Client: What is the target?

Consultant: It is aspartate carbamoyltransferase, an enzyme of pyrimidine biosynthesis, though our sequence may cover just one domain.

Client: Here is the target sequence: MGRVDGLHVVLCGDLRHGRTARSLALLLTRYEGVRMSFVAPAVVQMEPDILSLLETRRVPYTVTDNLRGAVTDCDVVYQTRIQKERFTDPGEFGRARGDTRIDARLMERLPQRAIVMHPLPRVDEIDPEVDADPRAAYFRQARNGVAVRMALLEMLLGETSPA

And here is the starting design, an 87-residue minibinder: GPTIDDFINMIIKVAEKLMPGMTKKQRRALKNLLQRIKKSIENGTYDAEEWEKIIEKTVKKNFKDEEEQEILEFLIMQFILMALELN

Backbone model:
């Protein structure tokens, strides 16, 4: 386990039409030492005005469709659902859904300390087998999402060393 | 386990960190808003459409910066989701 040099947040899924990912990205620009990765197909990728804001505030970020590569050193994966209504081509939707799906193999690449988050309601964007992974323990223990949201808020307050 | 009041305190602390210029009046307005939402959830009268309008109006009245308004609405949404789940 390497040392953490700063908070790396991966936002993935539909980053354009859901307001929650946009609002989180905006909020994170106010936290020092944060960098972001926006993992989405082009049609639902994070909007240019947010990316321009990151440039202005010198917040490091990456735009990609490679979730597996993005998560290897992250602290948080913020997953959002991709809706088929955003795609004119059903084949493109199927590929995008598969490319942004969190499954057991993705969890093998995720650092031990990382957490997986998503807005409610949760649907099918995270495989049930992931629920058994200890890093999804916040996710599972928050049977209605409470522990995951608390973990995010605690990270935003800055870590408190355990007493 | 955590209580709804614990969530209120956590939201206030996060808001103060993200908006270090927040005045005592602004903090009180935010706290009062969160407590009103808590009461509506606890007594079963919470309505998402109604409260969306109240939250927008209250935040715009007390916080003039549009970025701060968006951050606060996000934080208040996290509070509501946690409070609904706990209750």
């Amino acid at each position: 386990m390497g040392r953490v040099d700063g908070l790396h947040v991966v936002l993935c899924g539909d980053l354009r039409h859901g307001r929650t990912a946009r609002s989180l990205a905006l909020l994170l620009t106010r936290y020092e030492g944060v960098r972001m990765s926006f993992v989405a197909p082009a049609v639902v990728q994070m909007e240019p005005d947010i990316l321009s804001l990151l440039e202005t505030r010198r917040v490091p970020y990456t735009v990609t469709d490679n979730l597996r590569g993005a998560v290897t050193d992250c602290d948080v994966v913020y997953q959002t659902r991709i809706q088929k209504e955003r795609f004119t081509d059903p084949g493109e939707f199927g590929r995008a859904r598969g490319d942004t799906r969190i499954d057991a193999r993705l969890m093998e690449r995720l650092p031990q300390r990382a957490i997986v988050m998503h807005p409610l309601p949760r649907v099918d964007e995270i495989d049930p087998e992931v629920d058994a992974d200890p890093r999804a323990a916040y996710f599972r223990q928050a049977r209605n999402g409470v522990a995951v949201r608390m973990a995010l808020l605690e990270m935003l307050l800055g870590e408190t060393s355990p007493a | 386990g955590p209580t709804i009041d614990d969530f209120i305190n956590m939201i206030i602390k996060v808001a103060e960190k993200l908006m270090p210029g927040m005045t005592k009046k602004q903090r009180r307005a935010l706290k009062n808003l969160l407590q009103r939402i808590k009461k509506s959830i606890e007594n079963g009268t919470y309505d998402a459409e109604e409260w969306e309008k109240i939250i927008e109006k209250t935040v715009k009245k007390n916080f003039k910066d549009e970025e701060e308004q968006e951050i606060l609405e996000f934080l208040i949404m996290q509070f509501i989701l946690m409070a609904l789940e706990l209750n």

Which site does it face?

Consultant: Mainly two helical stretches of the target. One carries L24, L26 and L27 among the charged R22 and R30, and the other carries V146, R149, M150, L153 and L157. The binder meets them with its helices 1 and 4. Every structure and outcome here is an in silico prediction, with nothing measured.

Client: Take the substitution K to R at position 13, in the binder's helix 1.

Consultant: The modelled interface is essentially unchanged. R13 rests against the target's L157 as K13 does and adds a salt bridge to E159, which brings no evident benefit. The starting design remains the current lead.

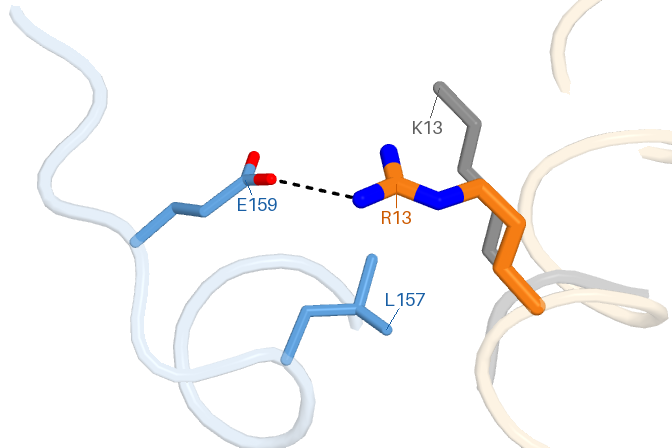
K to R at binder position 13 beside target L157 and E159, with the old side chain gray, the new one orange and target residues blue. In every panel, a dashed line is a polar contact in that particular model; some don't hold up in repeat predictions, and the text doesn't count them.

Client: What about F to V at position 74, in helix 4?

Consultant: The modelled interface deteriorates sharply, and the binder cannot be placed with confidence. F74 lies against the target's T20, S23, L24, L27 and L152. A small, branched valine probably cannot cover the surface that the ring spans.

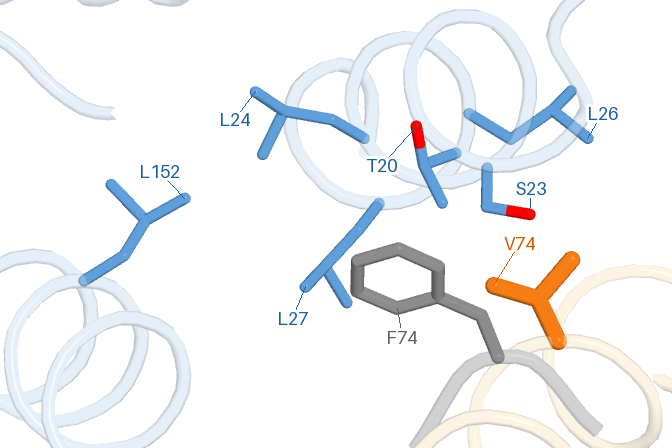
F to V at position 74, with target T20, S23, L24, L27 and L152.

Client: And L to K at position 18, in helix 1?

Consultant: That brings a large deterioration, with no dependable model of the complex. L18 touches the target's L27, and its backbone hydrogen-bonds to R30. A long, charged side chain may sit badly so near a leucine and an arginine.

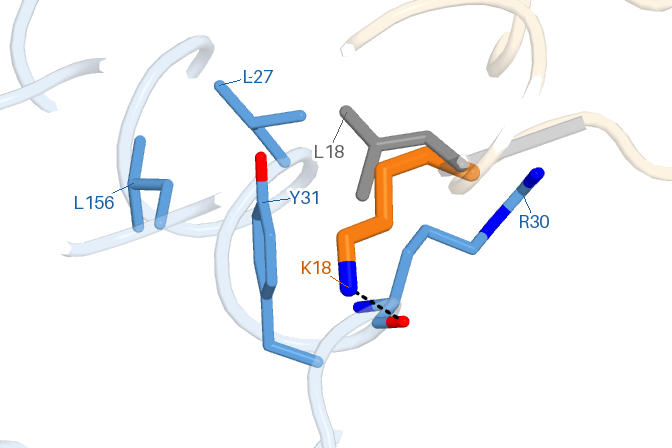
L to K at position 18, with target L27, R30, Y31 and L156.

Client: How does F to M at position 74 fare?

Consultant: The modelled interface deteriorates severely, leaving the binder's placement uncertain. Methionine is nonpolar and fairly long, but it is flexible and lacks the broad face that F74 presents to the target's L24 and L27. Hydrophobicity alone seems insufficient.

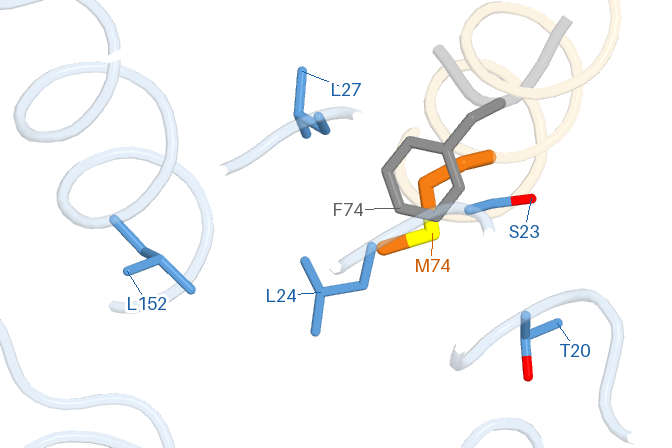
F to M at position 74, with target T20, S23, L24, L27 and L152.

Client: Suppose we change F to K at position 7, in helix 1.

Consultant: The modelled interface holds about level. F7 touches the target's V146 and M150, while K7 keeps only V146. Elsewhere, the binder's I71 and L86 gain contacts, while its E70 loses a salt bridge to the target's R22. This ring appears dispensable, but the current lead stays.

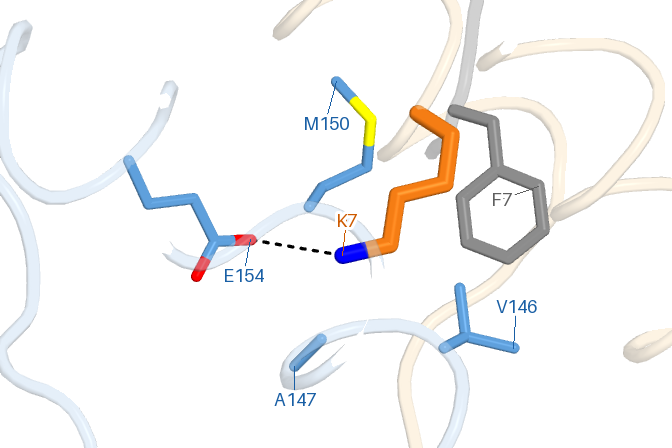
F to K at position 7, with target V146, A147, M150 and E154.

Client: What happens with E to K at position 67, in helix 4?

Consultant: The modelled interface deteriorates, and no reliable pose emerges. E67 lies against the target's L26 and forms salt bridges with R30 and R57. Lysine would face those arginines with a like charge, a plausible reason for the setback.

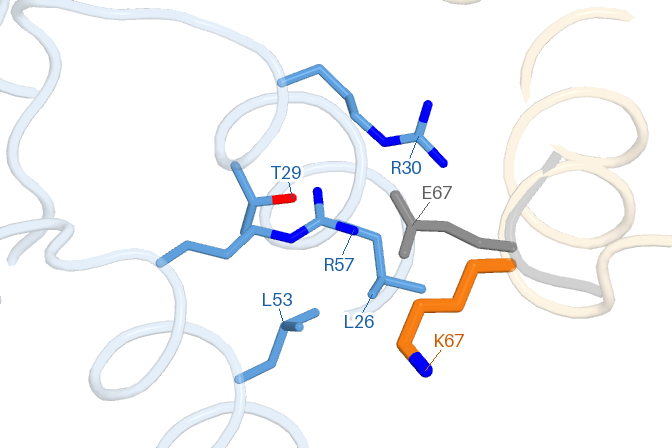
E to K at position 67, with target L26, T29, R30, L53 and R57.

Client: And E to Y at position 67?

Consultant: This candidate also shows a deterioration, with too uncertain a pose to read contacts from. Neutral tyrosine cannot form the salt bridges to the target's R30 and R57, and in this design perhaps nothing makes up for them.

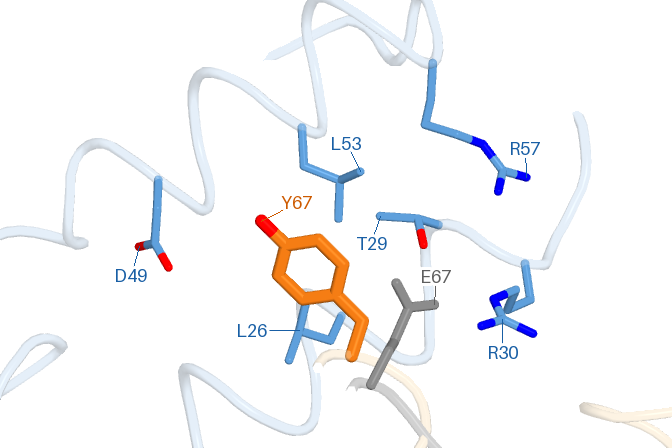
E to Y at position 67, with target L26, T29, R30, D49, L53 and R57.

Client: What does E to V at position 68 do?

Consultant: It leaves the modelled interface much as it is. Either side chain at this helix 4 position only grazes the target's R30, so there is probably little to lose. A few contacts shift elsewhere, and the substitution is not kept.

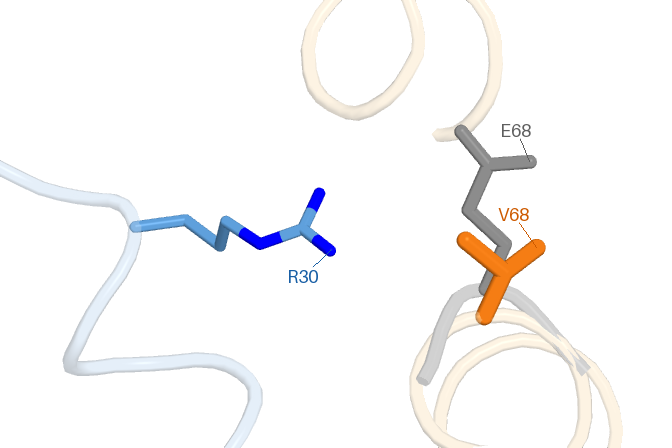
E to V at position 68, with target R30.

Client: Consider F to L at position 74.

Consultant: A steep deterioration follows, again without a trustworthy pose. Leucine is a conservative replacement, yet it fares like valine and methionine. Together they suggest that the patch around the target's S23, L24 and L27 needs the size and flat shape of the ring.

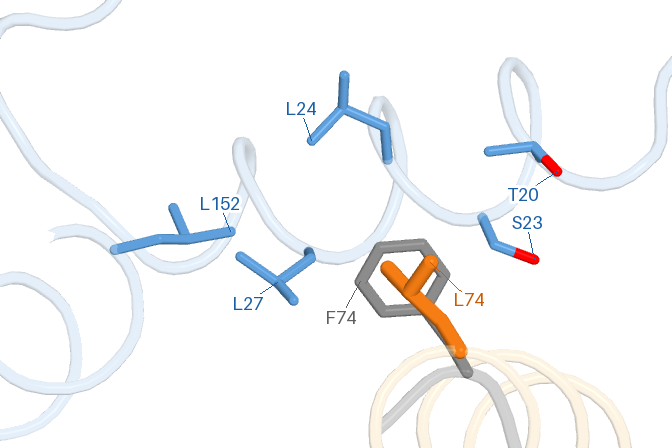
F to L at position 74, with target T20, S23, L24, L27 and L152.

Client: How about L to R at position 18?

Consultant: The modelled interface deteriorates heavily, and the binder has no well-determined position. Like lysine, arginine puts a long, charged side chain where L18 meets the target's L27, close to R30. Bulk, charge or both could be responsible.

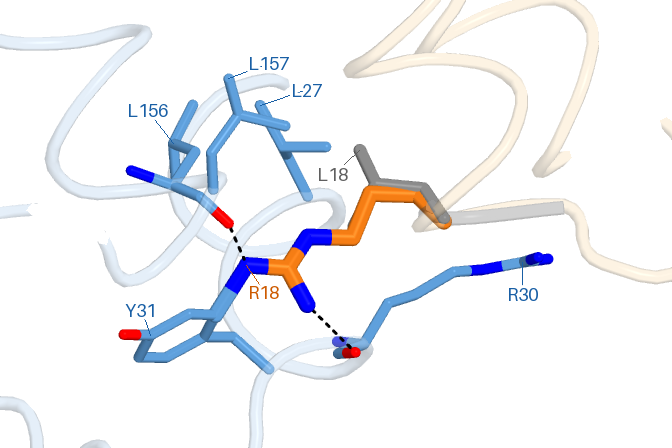
L to R at position 18, with target L27, R30, Y31, L156 and L157.

Client: What comes of Q to M at position 78, in helix 4?

Consultant: There is no appreciable change in the modelled interface. Q78 hydrogen-bonds to the target's R149, whereas M78 nestles against R149, L152 and L153. The nonpolar contact seems an even trade for the polar one, and the starting design is still the current lead.

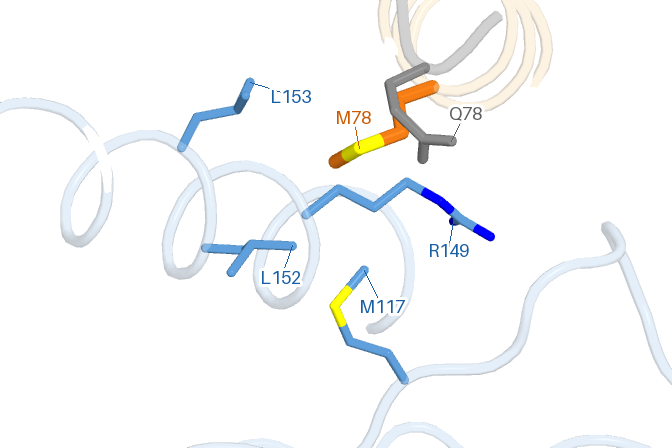
Q to M at position 78, with target M117, R149, L152 and L153.

Client: And M to Q at position 82, one turn along that helix?

Consultant: The modelled interface improves, and this candidate becomes the current lead. M82 touches the target's V146, R149 and L153, while Q82 packs only against R149. The binder's F7 gains the target's L153 and its Q78 gains L152, but its E85 loses backbone hydrogen bonds to G145 and V146. These mixed changes do not clearly explain the gain.

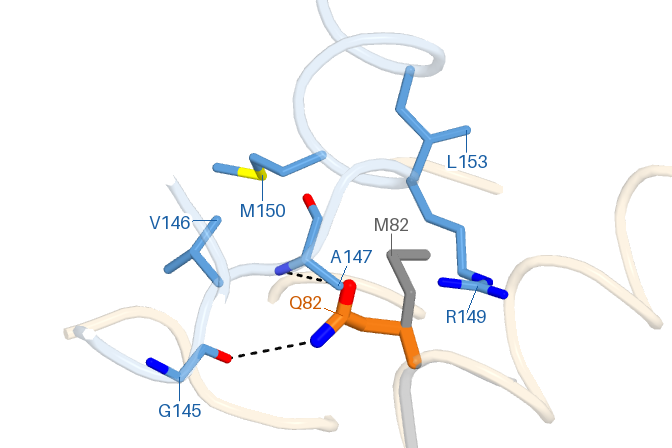
M to Q at position 82, with target G145, V146, A147, R149, M150 and L153.

Client: With Q82 in place, what about M to L at position 10, in helix 1?

Consultant: Here the modelled interface deteriorates. M10 contacts the target's M150 and L153, whereas L10 contacts M150 and E154. The binder's F7 and I11 also come off L153, although V14 picks it up. The branched side chain may change how helix 1 settles on the target.

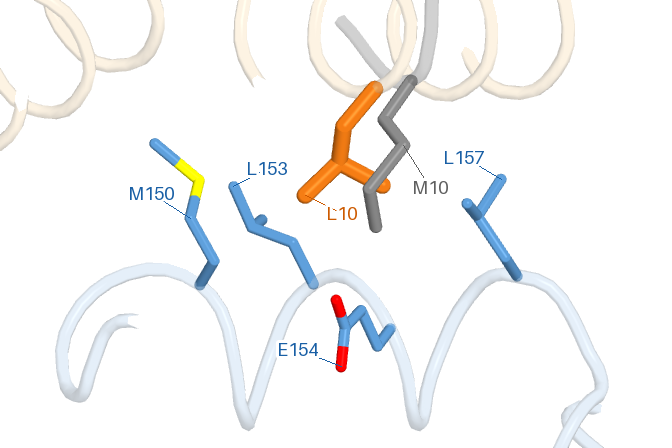
M to L at position 10, with target M150, L153, E154 and L157.

Client: And M to F at position 10?

Consultant: That too makes the modelled interface deteriorate. F10 keeps the target's M150 and L153 and adds L157, yet the binder's F7 and I11 again lose L153. Since both replacements displace the same neighbours, methionine's slender, flexible chain probably fits best. The current lead keeps M10.

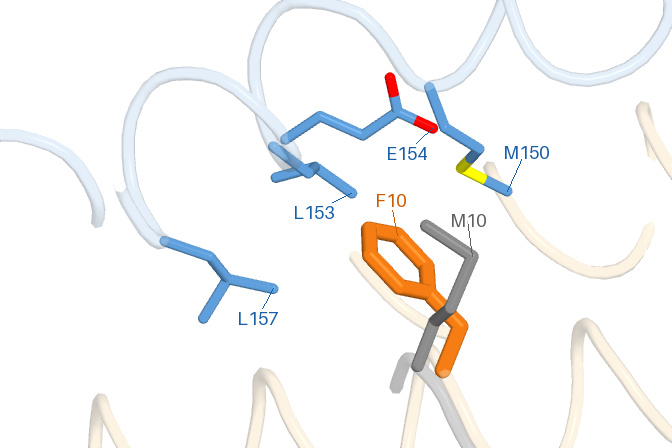
M to F at position 10, with target M150, L153, E154 and L157.

Client: What is the effect of L to A at position 18?

Consultant: An improvement in the modelled interface makes this the current lead, carrying A18 and Q82. In the previous lead, L18 touches the target's L27 and Y31. A18 gives up L27, lies against R30 and Y31, and keeps the backbone hydrogen bond to R30. The binder's V14 gains a backbone hydrogen bond to Y31 and trades L156 for L153. A small side chain may let helix 1 seat more snugly.

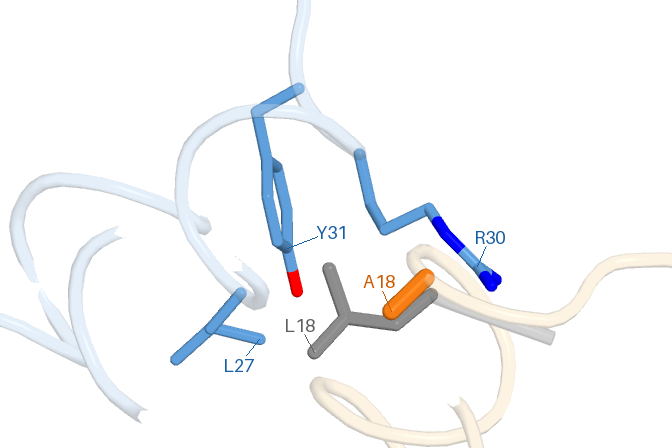
L to A at position 18, with target L27, R30 and Y31.

Client: On this background, how does E to Y at position 67 do?

Consultant: The modelled interface stays roughly the same, so E67 is retained. Y67 loses the salt bridges to the target's R30 and R57, but touches L26 and L53 and hydrogen-bonds to D49. Meanwhile the binder's D65 and E68 form salt bridges with R30. That compensation may be why a substitution that hurts the starting design is tolerated here.

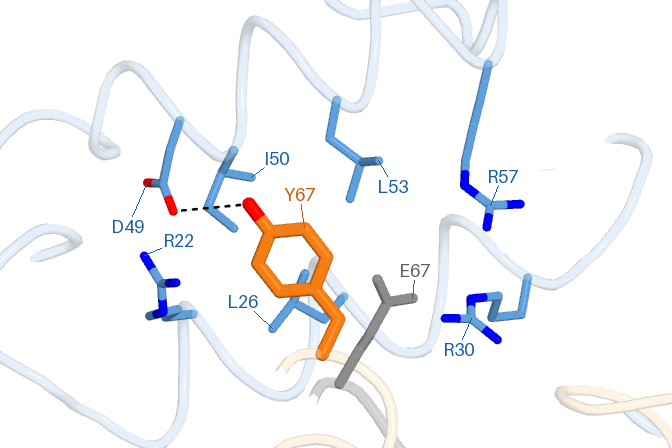
E to Y at position 67, with target R22, L26, R30, D49, I50, L53 and R57.

Client: What about A to E at position 18?

Consultant: The modelled interface deteriorates dramatically, and the current lead keeps A18. E18 gains a salt bridge to the target's R30, a hydrogen bond to Y31 and contact with L27, but the binder's V14 loses its backbone hydrogen bond to Y31. With lysine and arginine also faring badly, I infer that long side chains of either charge are costly to accommodate here, even with a partner available.

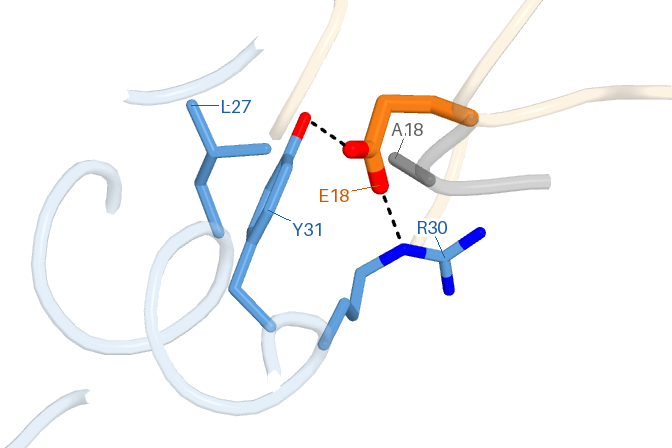
A to E at position 18, with target L27, R30 and Y31.

Client: And Q to M at position 82?

Consultant: With that substitution the modelled interface improves, giving a new current lead. In the outgoing lead, Q82 touches the target's A147 and R149 and hydrogen-bonds to the R149 backbone. M82 instead lies against V146, R149 and M150, while the binder's F7 gains V146 and its M10 and K17 gain contacts with L157. Glutamine is favored alongside L18 and methionine alongside A18, so the preference may depend on how helix 1 sits.

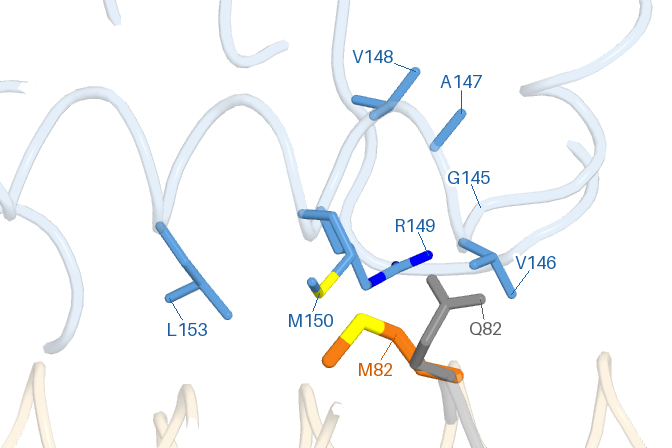
Q to M at position 82, with target G145, V146, A147, R149, M150 and L153.

Client: Which design is best overall?

Consultant: That most recent candidate, whose sequence is: GPTIDDFINMIIKVAEKAMPGMTKKQRRALKNLLQRIKKSIENGTYDAEEWEKIIEKTVKKNFKDEEEQEILEFLIMQFILMALELN

Its modelled interface is confidently predicted and greatly improved over the start. Because position 82 is back to methionine, the only net substitution is L to A at position 18.

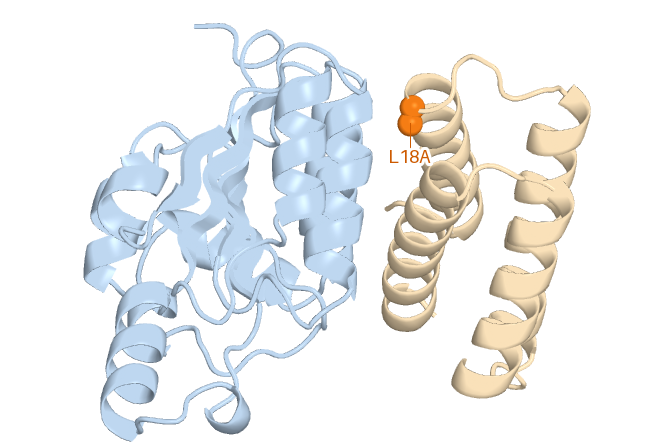
The whole final complex, with the target pale blue, the binder pale orange and the side chain that differs from the start as orange spheres.

Client: So what does this target want from a binder?

Consultant: The predictions favor phenylalanine at binder position 74, against the target's S23, L24 and L27, and a small alanine at 18, beside R30 and Y31. They favor methionine at 10, against M150 and L153, and, once A18 is present, methionine at 82, against V146, R149 and M150. Glutamate at 67 suits the target's R30 and R57, though tyrosine is tolerated in a design where nearby acidic residues engage R30. Binder positions 7, 13, 68 and 78 look more forgiving, on the evidence of one substitution each.

The predictions disfavor aliphatic replacements for F74, long charged side chains at 18, leucine or phenylalanine at 10, and lysine at 67. They favor side chains that fit the available space, and an added salt bridge does not by itself make up for a poor fit.